# Fitting a minibinder to the endonuclease YncB

YncB is a thermonuclease-family endonuclease from *Sediminibacterium ginsengisoli*. The sequence used here may represent just one domain of it.

Target sequence: MKSCLKNKLQTGVQYMMILNAMKFFLKSWVFIFLLLTGCGDRKKSKQVPLIFEASIIRITDGDTYHIVYNGEKKTVRLAHIDCAEILQPYGEAAKSFAATLCLGKKVVVRTTGKTDRYKRIVGEIILINGINLNKELIRNGLAWHFKQYSDDLEYAVLELAARKQHIGIWTQENPVAPWVWRHK

Starting binder, 68 residues: MSIVDRLRRFFDGDIDFAELVADYGRDDERRRFIREILELLAEGGGNARKAREALEELEEQDRRAARR

This is the structural model for those sequences.
Amino acid sequence: MKSCLKNKLQTGVQYMMILNAMKFFLKSWVFIFLLLTGCGDRKKSKQVPLIFEASIIRITDGDTYHIVYNGEKKTVRLAHIDCAEILQPYGEAAKSFAATLCLGKKVVVRTTGKTDRYKRIVGEIILINGINLNKELIRNGLAWHFKQYSDDLEYAVLELAARKQHIGIWTQENPVAPWVWRHK
Amino acid sequence: MSIVDRLRRFFDGDIDFAELVADYGRDDERRRFIREILELLAEGGGNARKAREALEELEEQDRRAARR
């Protein structure tokens, strides 16, 4: 009899946790429907979807891009990477490489869902042909994997591969990371 | 399973160090690549501590093998 009551009590607690989780899921679904009807979206119109199409209108440096989405200007900071500063070796090369691939063109932005302290969209830029611009910059030795802000292991592997191929940044004897360059 | 997937599982805690390198002899290129990745990750970021610990285990494993 005691083991029967113990099992019922344990099952009841589990059931209550499942019901509470379902309540949170239902609340989340109602919020999504309200966003789709446009009521909440109009009052919070500065938010962007996690994946969206945009046009690249200006490139400040290798990792900072100005876009137009739904007629609004926004700034994207490339996720996972850090490009050389403009006055640093390979800074202009990274900017020029990016401009060749995407300036004035439509792209897909895949956001992390976060903004940085400057209110920039943090994301990946996917070219129309499906190429990930963030990864191409790393692959061509034009950016570092920004390990302080990214635990993405594919980016670390791409950086190592570029280092072993001695391309771009990795042709230098003593390359200086952008975060070191900025803090001198 | 790719090296990237294996590394991800290691840092997520799904496999331990022994499982990370289990299929690779000491002269295997994949073991060398794992060491080099760990060296980069040890420089900083969220994976740095675990990468340094894994490097210490790699070195200990290599020392024990050399004493044979």
């Amino acid at each position: 009899m005691k083991s029967c009551l113990k099992n019922k009590l344990q099952t009841g607690v589990q059931y209550m946790m499942i019901l509470n989780a379902m309540k949170f899921f239902l609340k989340s679904w109602v919020f999504i429907f309200l966003l789709l009807t446009g009521c909440g979206d109009r009052k919070k119109s500065k938010q962007v979807p996690l994946i969206f199409e945009a046009s690249i209108i200006r490139i400040t440096d290798g990792d900072t891009y100005h876009i137009v989405y739904n007629g609004e200007k926004k700034t994207v900071r490339l996720a996972h990477i850090d490009c050389a500063e403009i006055l640093q070796p390979y800074g202009e090369a990274a900017k020029s490489f990016a401009a060749t691939l995407c300036l004035g063109k439509k792209v897909v932005v895949r956001t992390t869902g976060k903004t940085d302290r400057y209110k920039r969209i943090v994301g990946e830029i996917i070219l129309i042909n499906g190429i990930n611009l963030n990864k191409e910059l790393i692959r061509n030795g034009l950016a570092w994997h920004f390990k302080q802000y990214s635990d993405d292991l594919e980016y670390a592997v791409l950086e190592l591969a570029a280092r072993k191929q001695h391309i771009g940044i990795w042709t230098q004897e003593n390359p200086v990371a952008p975060w070191v360059w900025r803090h001198k | 399973m790719s090296i990237v997937d294996r590394l991800r599982r290691f840092f997520d805690g799904d496999i331990d160090f022994a499982e990370l390198v289990a299929d690779y002899g000491r002269d295997d290129e994949r073991r060398r690549f794992i060491r080099e990745i760990l060296e980069l990750l040890a420089e900083g970021g969220g994976n740095a501590r675990k990468a340094r610990e894994a490097l210490e285990e790699l070195e200990e494993q290599d020392r024990r093998a050399a004493r044979r």

The target site consisted of a helical face (Leu153, Ala156, Val157, Glu159, Leu160, Arg163 and Lys164) and the nearby loop residues Lys147, Gln148 and Asp151. All structures and binding outcomes here were computed, not measured.

At the start, the binder's helix 1 placed Val4 against the target's Leu153, Glu154 and Val157, and Phe11 against Leu153. From helix 3, Phe33 and Ile37 covered Val157 and Leu160, Leu40 met Leu160 and Arg163, and Leu41 met Leu153. Binder Glu36 lay against Leu160 and formed a salt bridge with Lys164, while the Gly46 backbone hydrogen-bonded to target Asp151.

Each design was built from, and compared with, the best one so far: the parent.

## L40R + L41I

Against the parent, L40R + L41I was predicted to bind far more weakly. Binder Leu40 had rested on the target's Leu160 and Arg163. Arginine lost Leu160 and brought its positive charge close to Arg163, a plausible source of repulsion. Ile41 kept the contact with target Leu153, and a new salt bridge from binder Glu43 to Lys147 evidently did not compensate.

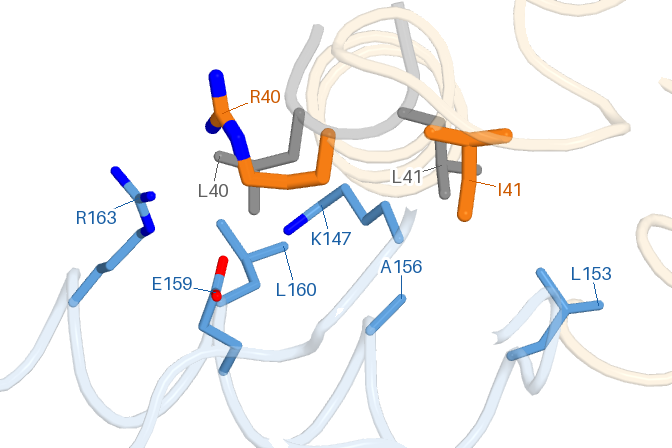
L40R + L41I near target Leu153, Leu160 and Arg163, with old side chains gray, new ones orange and target residues blue. These views use one predicted model apiece and draw its polar contacts as dashes; some don't hold up in repeat predictions, and the text doesn't count them.

## F11Q + F33A + L41Y

These substitutions were expected to weaken the complex greatly, and no reliable pose emerged. Binder Phe11 and Leu41 had touched target Leu153, while Phe33 covered Val157 and Leu160. Making one polar, enlarging another and truncating the third probably disrupted the hydrophobic fit.

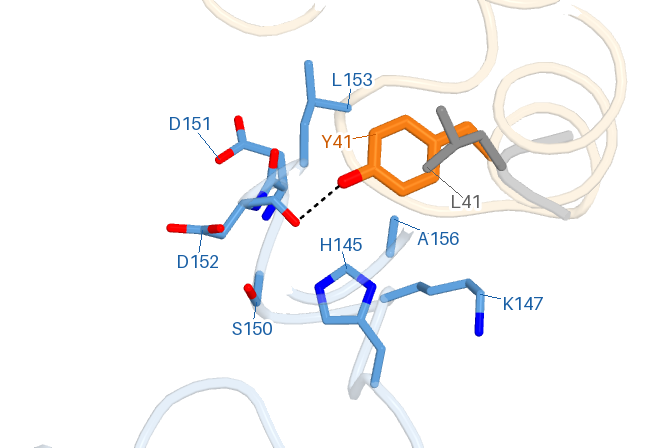
L41Y near target Asp151, Leu153 and Ala156.

## L7I + R8N + G46Y

The computed verdict on this design was an impaired binder. Ile7 and Asn8 settled against target Leu153, which their predecessors only grazed. Tyr46 lay on Asp151, trading glycine's backbone hydrogen bond there for one to Lys147, and binder Leu40 gained Lys147 and Ala156.

However, the binder's Phe11 and Leu41 lost Leu153, Val4 lost Val157, and Glu43 approached the like-charged Glu159. The new contacts seemed a poor trade for the old.

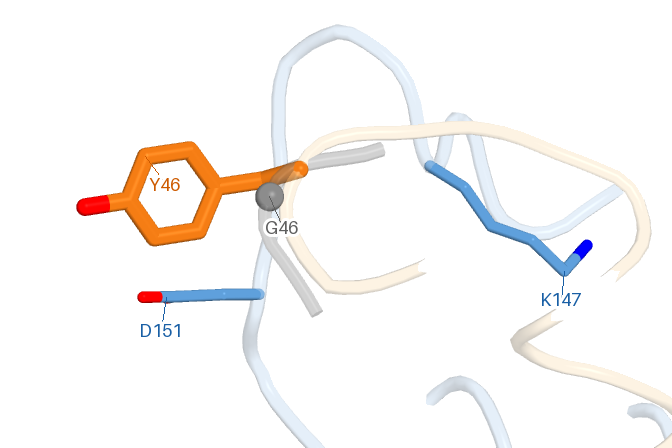
G46Y beside target Lys147 and Asp151.

## F11D + F33I + I37L

This variant lost much of its predicted affinity. Binder Leu37 added target Ala156 to isoleucine's contacts, and Leu7 and Asn47 gained contacts too. But Ile33 only skimmed Leu160 and Lys164, where phenylalanine had covered Val157 and Leu160, and Asp11 put a charge against hydrophobic Leu153. Either could have been costly.

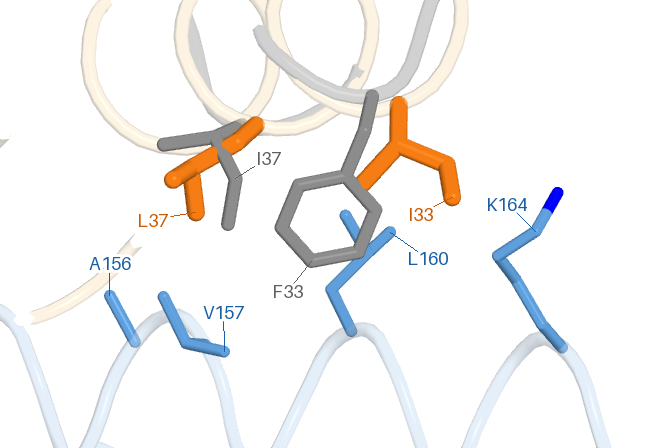
I37L and F33I facing target Ala156, Val157, Leu160 and Lys164.

## G44E + G45L

Next to the parent, G44E + G45L came out far weaker in the prediction, with no dependable pose. The binder's glycines had only brushed the target loop around Lys147 and Gln148. Glycine allows backbone angles that other residues resist, so the substitutions may have strained the binder's own loop.

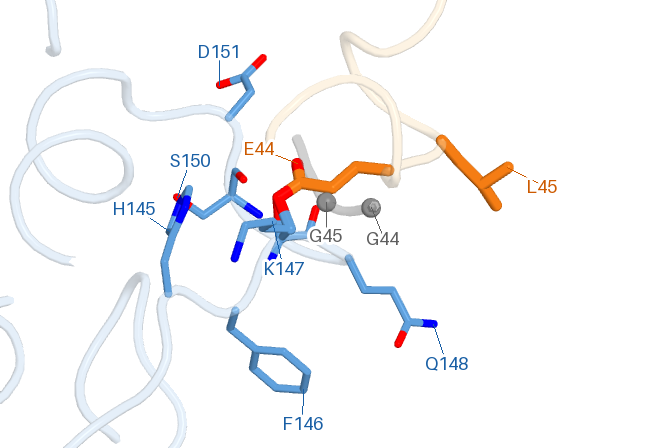
G44E + G45L beside target Lys147, Gln148 and Asp151.

## L7M + R8M + N47D

A much weaker complex was expected here, and the binder could not be placed with confidence. All three original residues had lightly touched target Leu153. Asn47 also bordered target Asp151, so aspartate might have been repelled, but such slight contacts left the cause unclear.

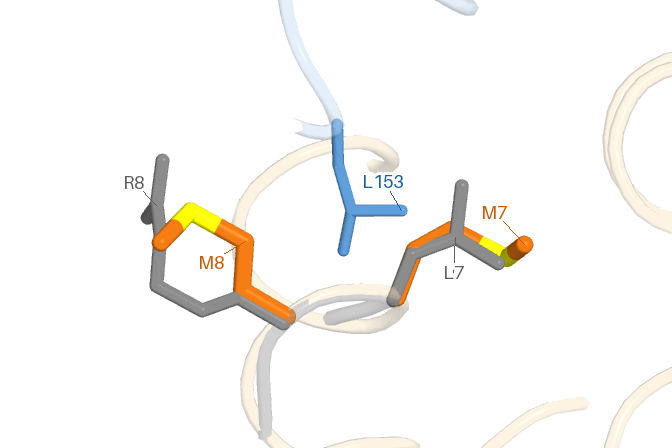
R8M and L7M near target Leu153, overlaid on the parent's pose.

## F11L + F33M + L40Q

The modelled verdict was a severely impaired binder, without a trustworthy pose. The design removed the binder's aromatic rings from target Leu153, Val157 and Leu160, and put a polar amide where Leu40 had met Leu160 and Arg163. Together, these changes probably eroded the hydrophobic contact.

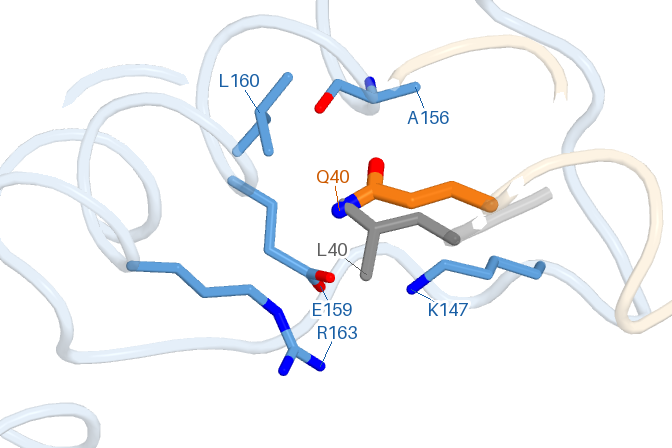
L40Q near target Glu159, Leu160 and Arg163.

## I37L

The I37L variant gained predicted affinity and became the parent. Binder Leu37 kept isoleucine's contacts with target Val157 and Leu160 and also reached Ala156. Leucine branches farther from the backbone, which may have helped it fill the space over that small alanine. The result suggested that F11D, F33I or both had caused the earlier loss with F11D + F33I + I37L.

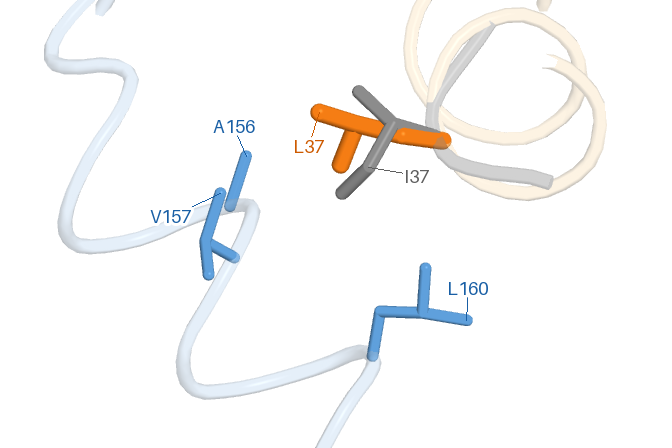
I37L against target Ala156, Val157 and Leu160.

## R30N + N47L

Compared with the I37L parent, this design was predicted to bind more strongly, and both substitutions were carried forward. Binder Leu47, on helix 4, lay against target Asp151, which asparagine had only grazed. Binder Glu43 gained a salt bridge to Arg163, while Gly46 lost its hydrogen bond to Asp151. Position 30 made no steady target contact before or after, making Leu47 the likelier contributor, though it was not tested alone.

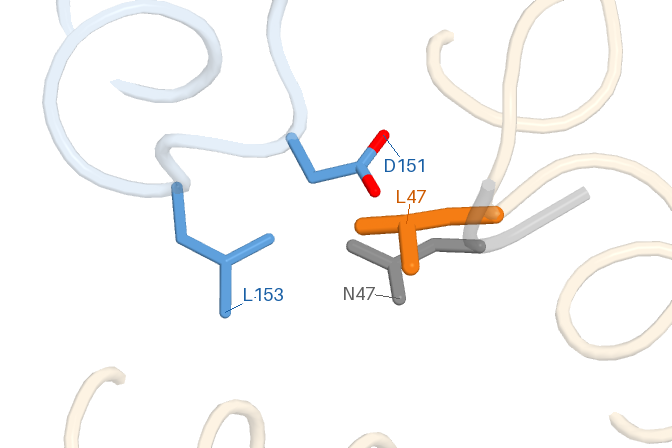
N47L beside target Asp151 and Leu153.

## L41K + L47H

This pair was expected to weaken the complex sharply. Binder Lys41 still touched target Leu153 and added a hydrogen bond to the Asp151 backbone, while His47 retained leucine's contact with Asp151. The binder also regained its Gly46 hydrogen bond and Val4's contact with Val157. The contacts alone did not explain the loss, although partly burying a lysine can cost more than a hydrogen bond repays.

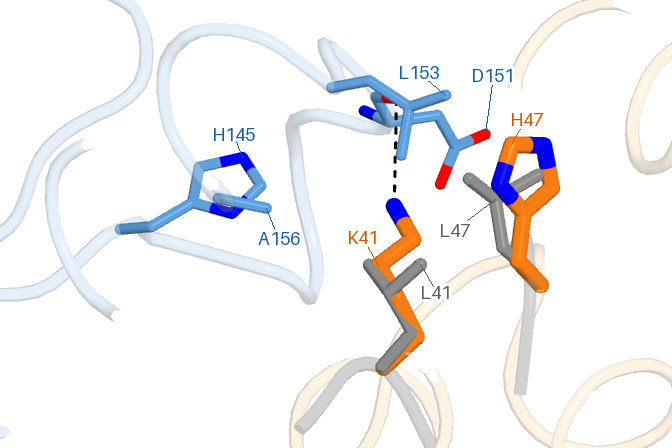
L41K + L47H near target Asp151, Leu153 and Ala156.

## E36Y + L40F

The computation judged this binder badly impaired and found no convincing pose. Tyrosine removed the charge that paired binder Glu36 with target Lys164. Phenylalanine may have been too bulky to replace Leu40, which in this parent lay among the target's Lys147, Glu159, Leu160 and Arg163.

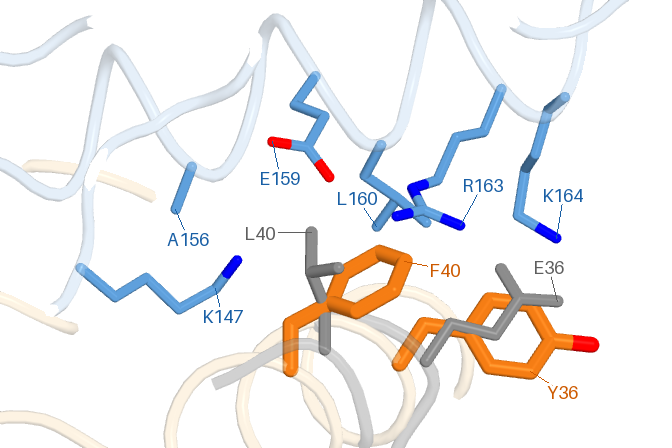
L40F and E36Y near target Leu160, Arg163 and Lys164.

## R8I + E36W + L37V

Predicted affinity fell steeply for this variant, and its pose was uncertain. Binder Arg8 had been marginal to the interface. The likelier problems were tryptophan removing the salt bridge to target Lys164, and valine shortening the side chain that had spanned Ala156, Val157 and Leu160.

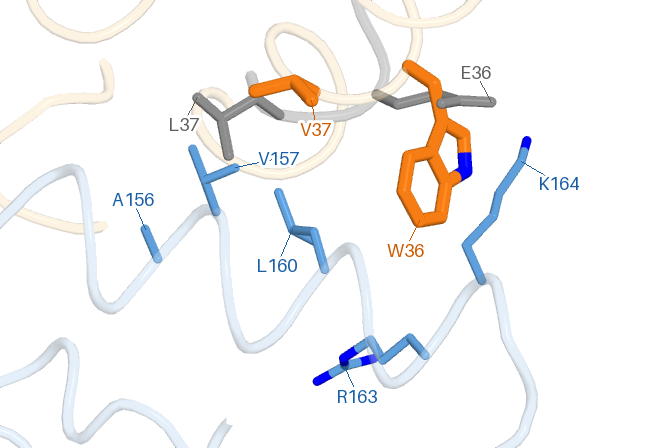
E36W and L37V facing target Ala156, Val157, Leu160 and Lys164.

## Q61S

Q61S and the parent were about equivalent in predicted binding, so the parent was kept. Neither glutamine nor serine at this position on the binder's helix 4 made steady contact with the target.

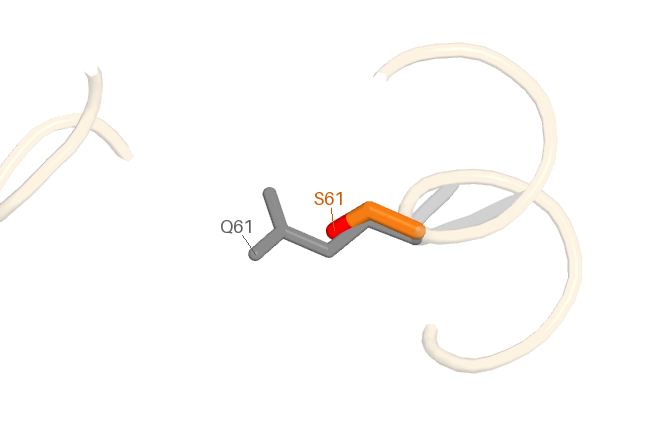
Q61S, with no target residue close enough to draw.

## E36L

E36L was expected to weaken the complex. Binder Leu36 kept the contact with target Leu160 but could not form the salt bridge to Lys164. This lone substitution gave the clearest evidence that glutamate's charge mattered, consistent with the losses in the E36Y and E36W designs.

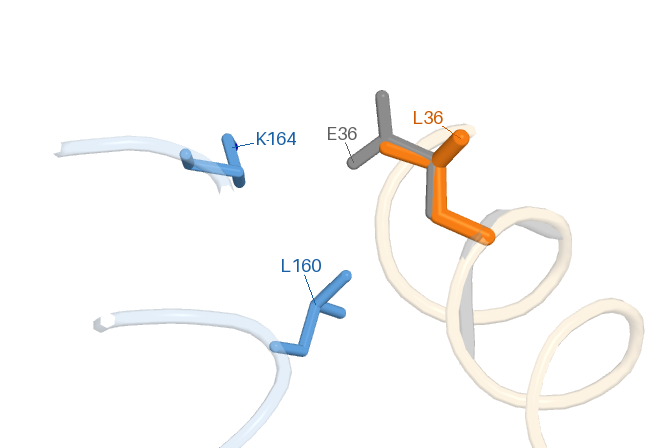
E36L beside target Leu160 and Lys164.

## R6A + D14E + R68Q

The predicted verdict was an improved binder, and this design became the parent. None of these binder positions, on helix 1 and in loops, touched the target steadily before or after. Binder Val4 regained contact with target Val157, perhaps through a shift in helix 1, but the contacts offered no direct explanation.

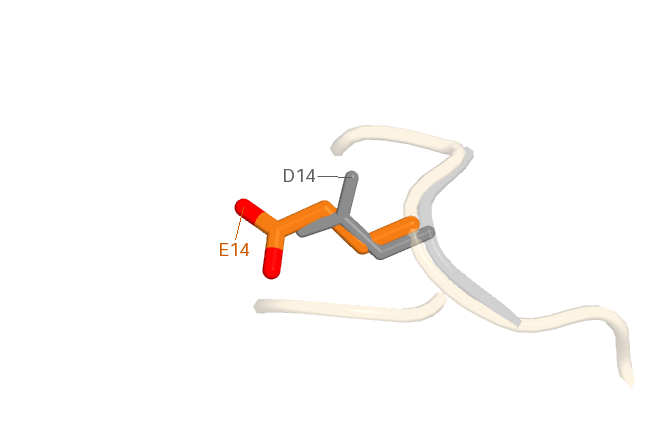
D14E, with no target residue near enough to show.

## R8L

The R8L variant lost affinity in the prediction. Binder Leu8 pressed against target Leu153, which arginine had barely reached, and the Gly46 hydrogen bond to Asp151 returned. Those contacts did not account for the result: more hydrophobic contact was no guarantee of a better design.

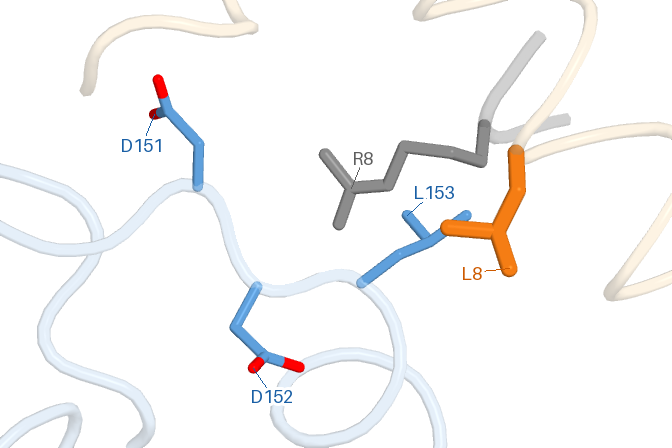
R8L near target Asp151, Asp152 and Leu153.

## L7E + L47N

Relative to the parent, L7E + L47N was modelled as far weaker. Restoring binder Asn47 reduced the packing on target Asp151 to a light touch. Glu7, like leucine, only grazed Leu153, but its charge may have been unwelcome there or may have unsettled the binder's fold.

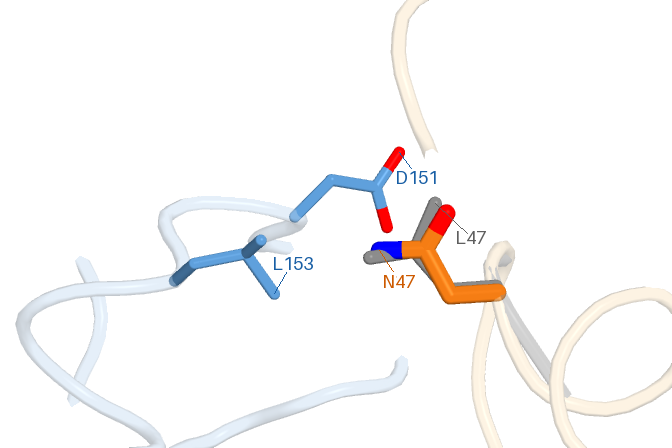
L47N beside target Asp151 and Leu153.

## L7Q + L37W

These substitutions were expected to weaken the complex severely, and they gave no credible pose. Tryptophan was probably too large for the space binder Leu37 filled against target Ala156, Val157 and Leu160. Making Leu7 polar, at the edge of target Leu153, may also have contributed.

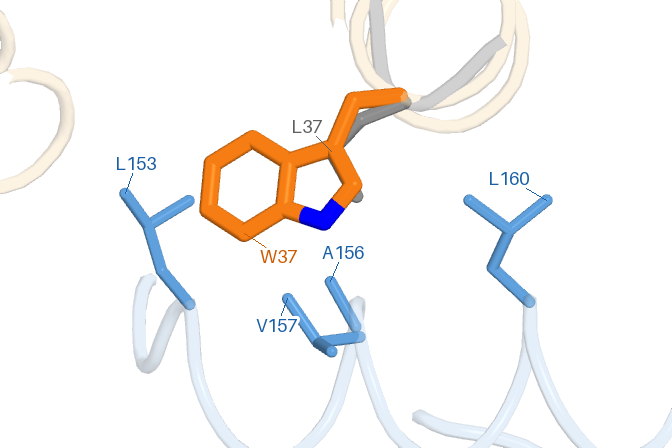
L37W near target Ala156, Val157 and Leu160, overlaid on the parent's pose.

## The final design

The best design carried R6A + D14E + R30N + I37L + N47L + R68Q. Its predicted binding was far better than the starting binder's, with a confidently modelled interface.

Final sequence: MSIVDALRRFFDGEIDFAELVADYGRDDENRRFIRELLELLAEGGGLARKAREALEELEEQDRRAARQ

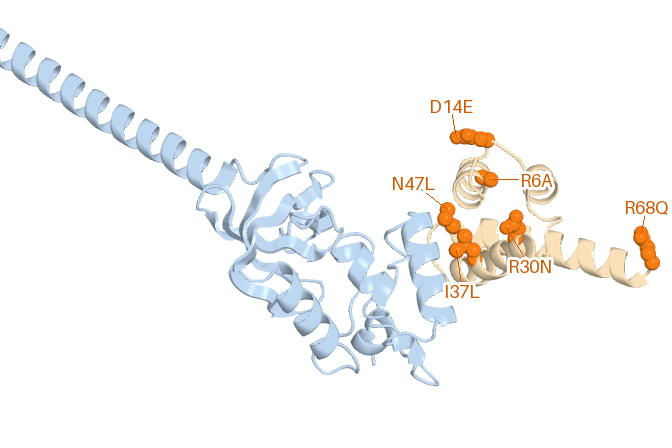
The final complex, with the target pale blue, the binder pale orange and side chains that differ from the start as orange spheres.

## What YncB wants from a binder

The predictions favored well-fitted hydrophobic cover over the target's Leu153, Ala156, Val157 and Leu160. The binder supplied it with Val4, aromatic Phe11 and Phe33, and leucines at 37, 40 and 41. The preference for leucine over isoleucine at 37 was shown directly, while the rest was inferred from contacts and combined substitutions.

Around that patch, they favored binder Glu36 paired with target Lys164. The best design also paired Glu43 with Arg163, set Leu47 against Asp151 and kept its loop glycines at 44 to 46.

The predictions argued against losing the charge at binder position 36 or adding leucine at 8. More tentatively, they disfavored positive charge facing target Arg163, polar replacements for the hydrophobic contacts, and large aromatics at binder positions 37, 40 and 41.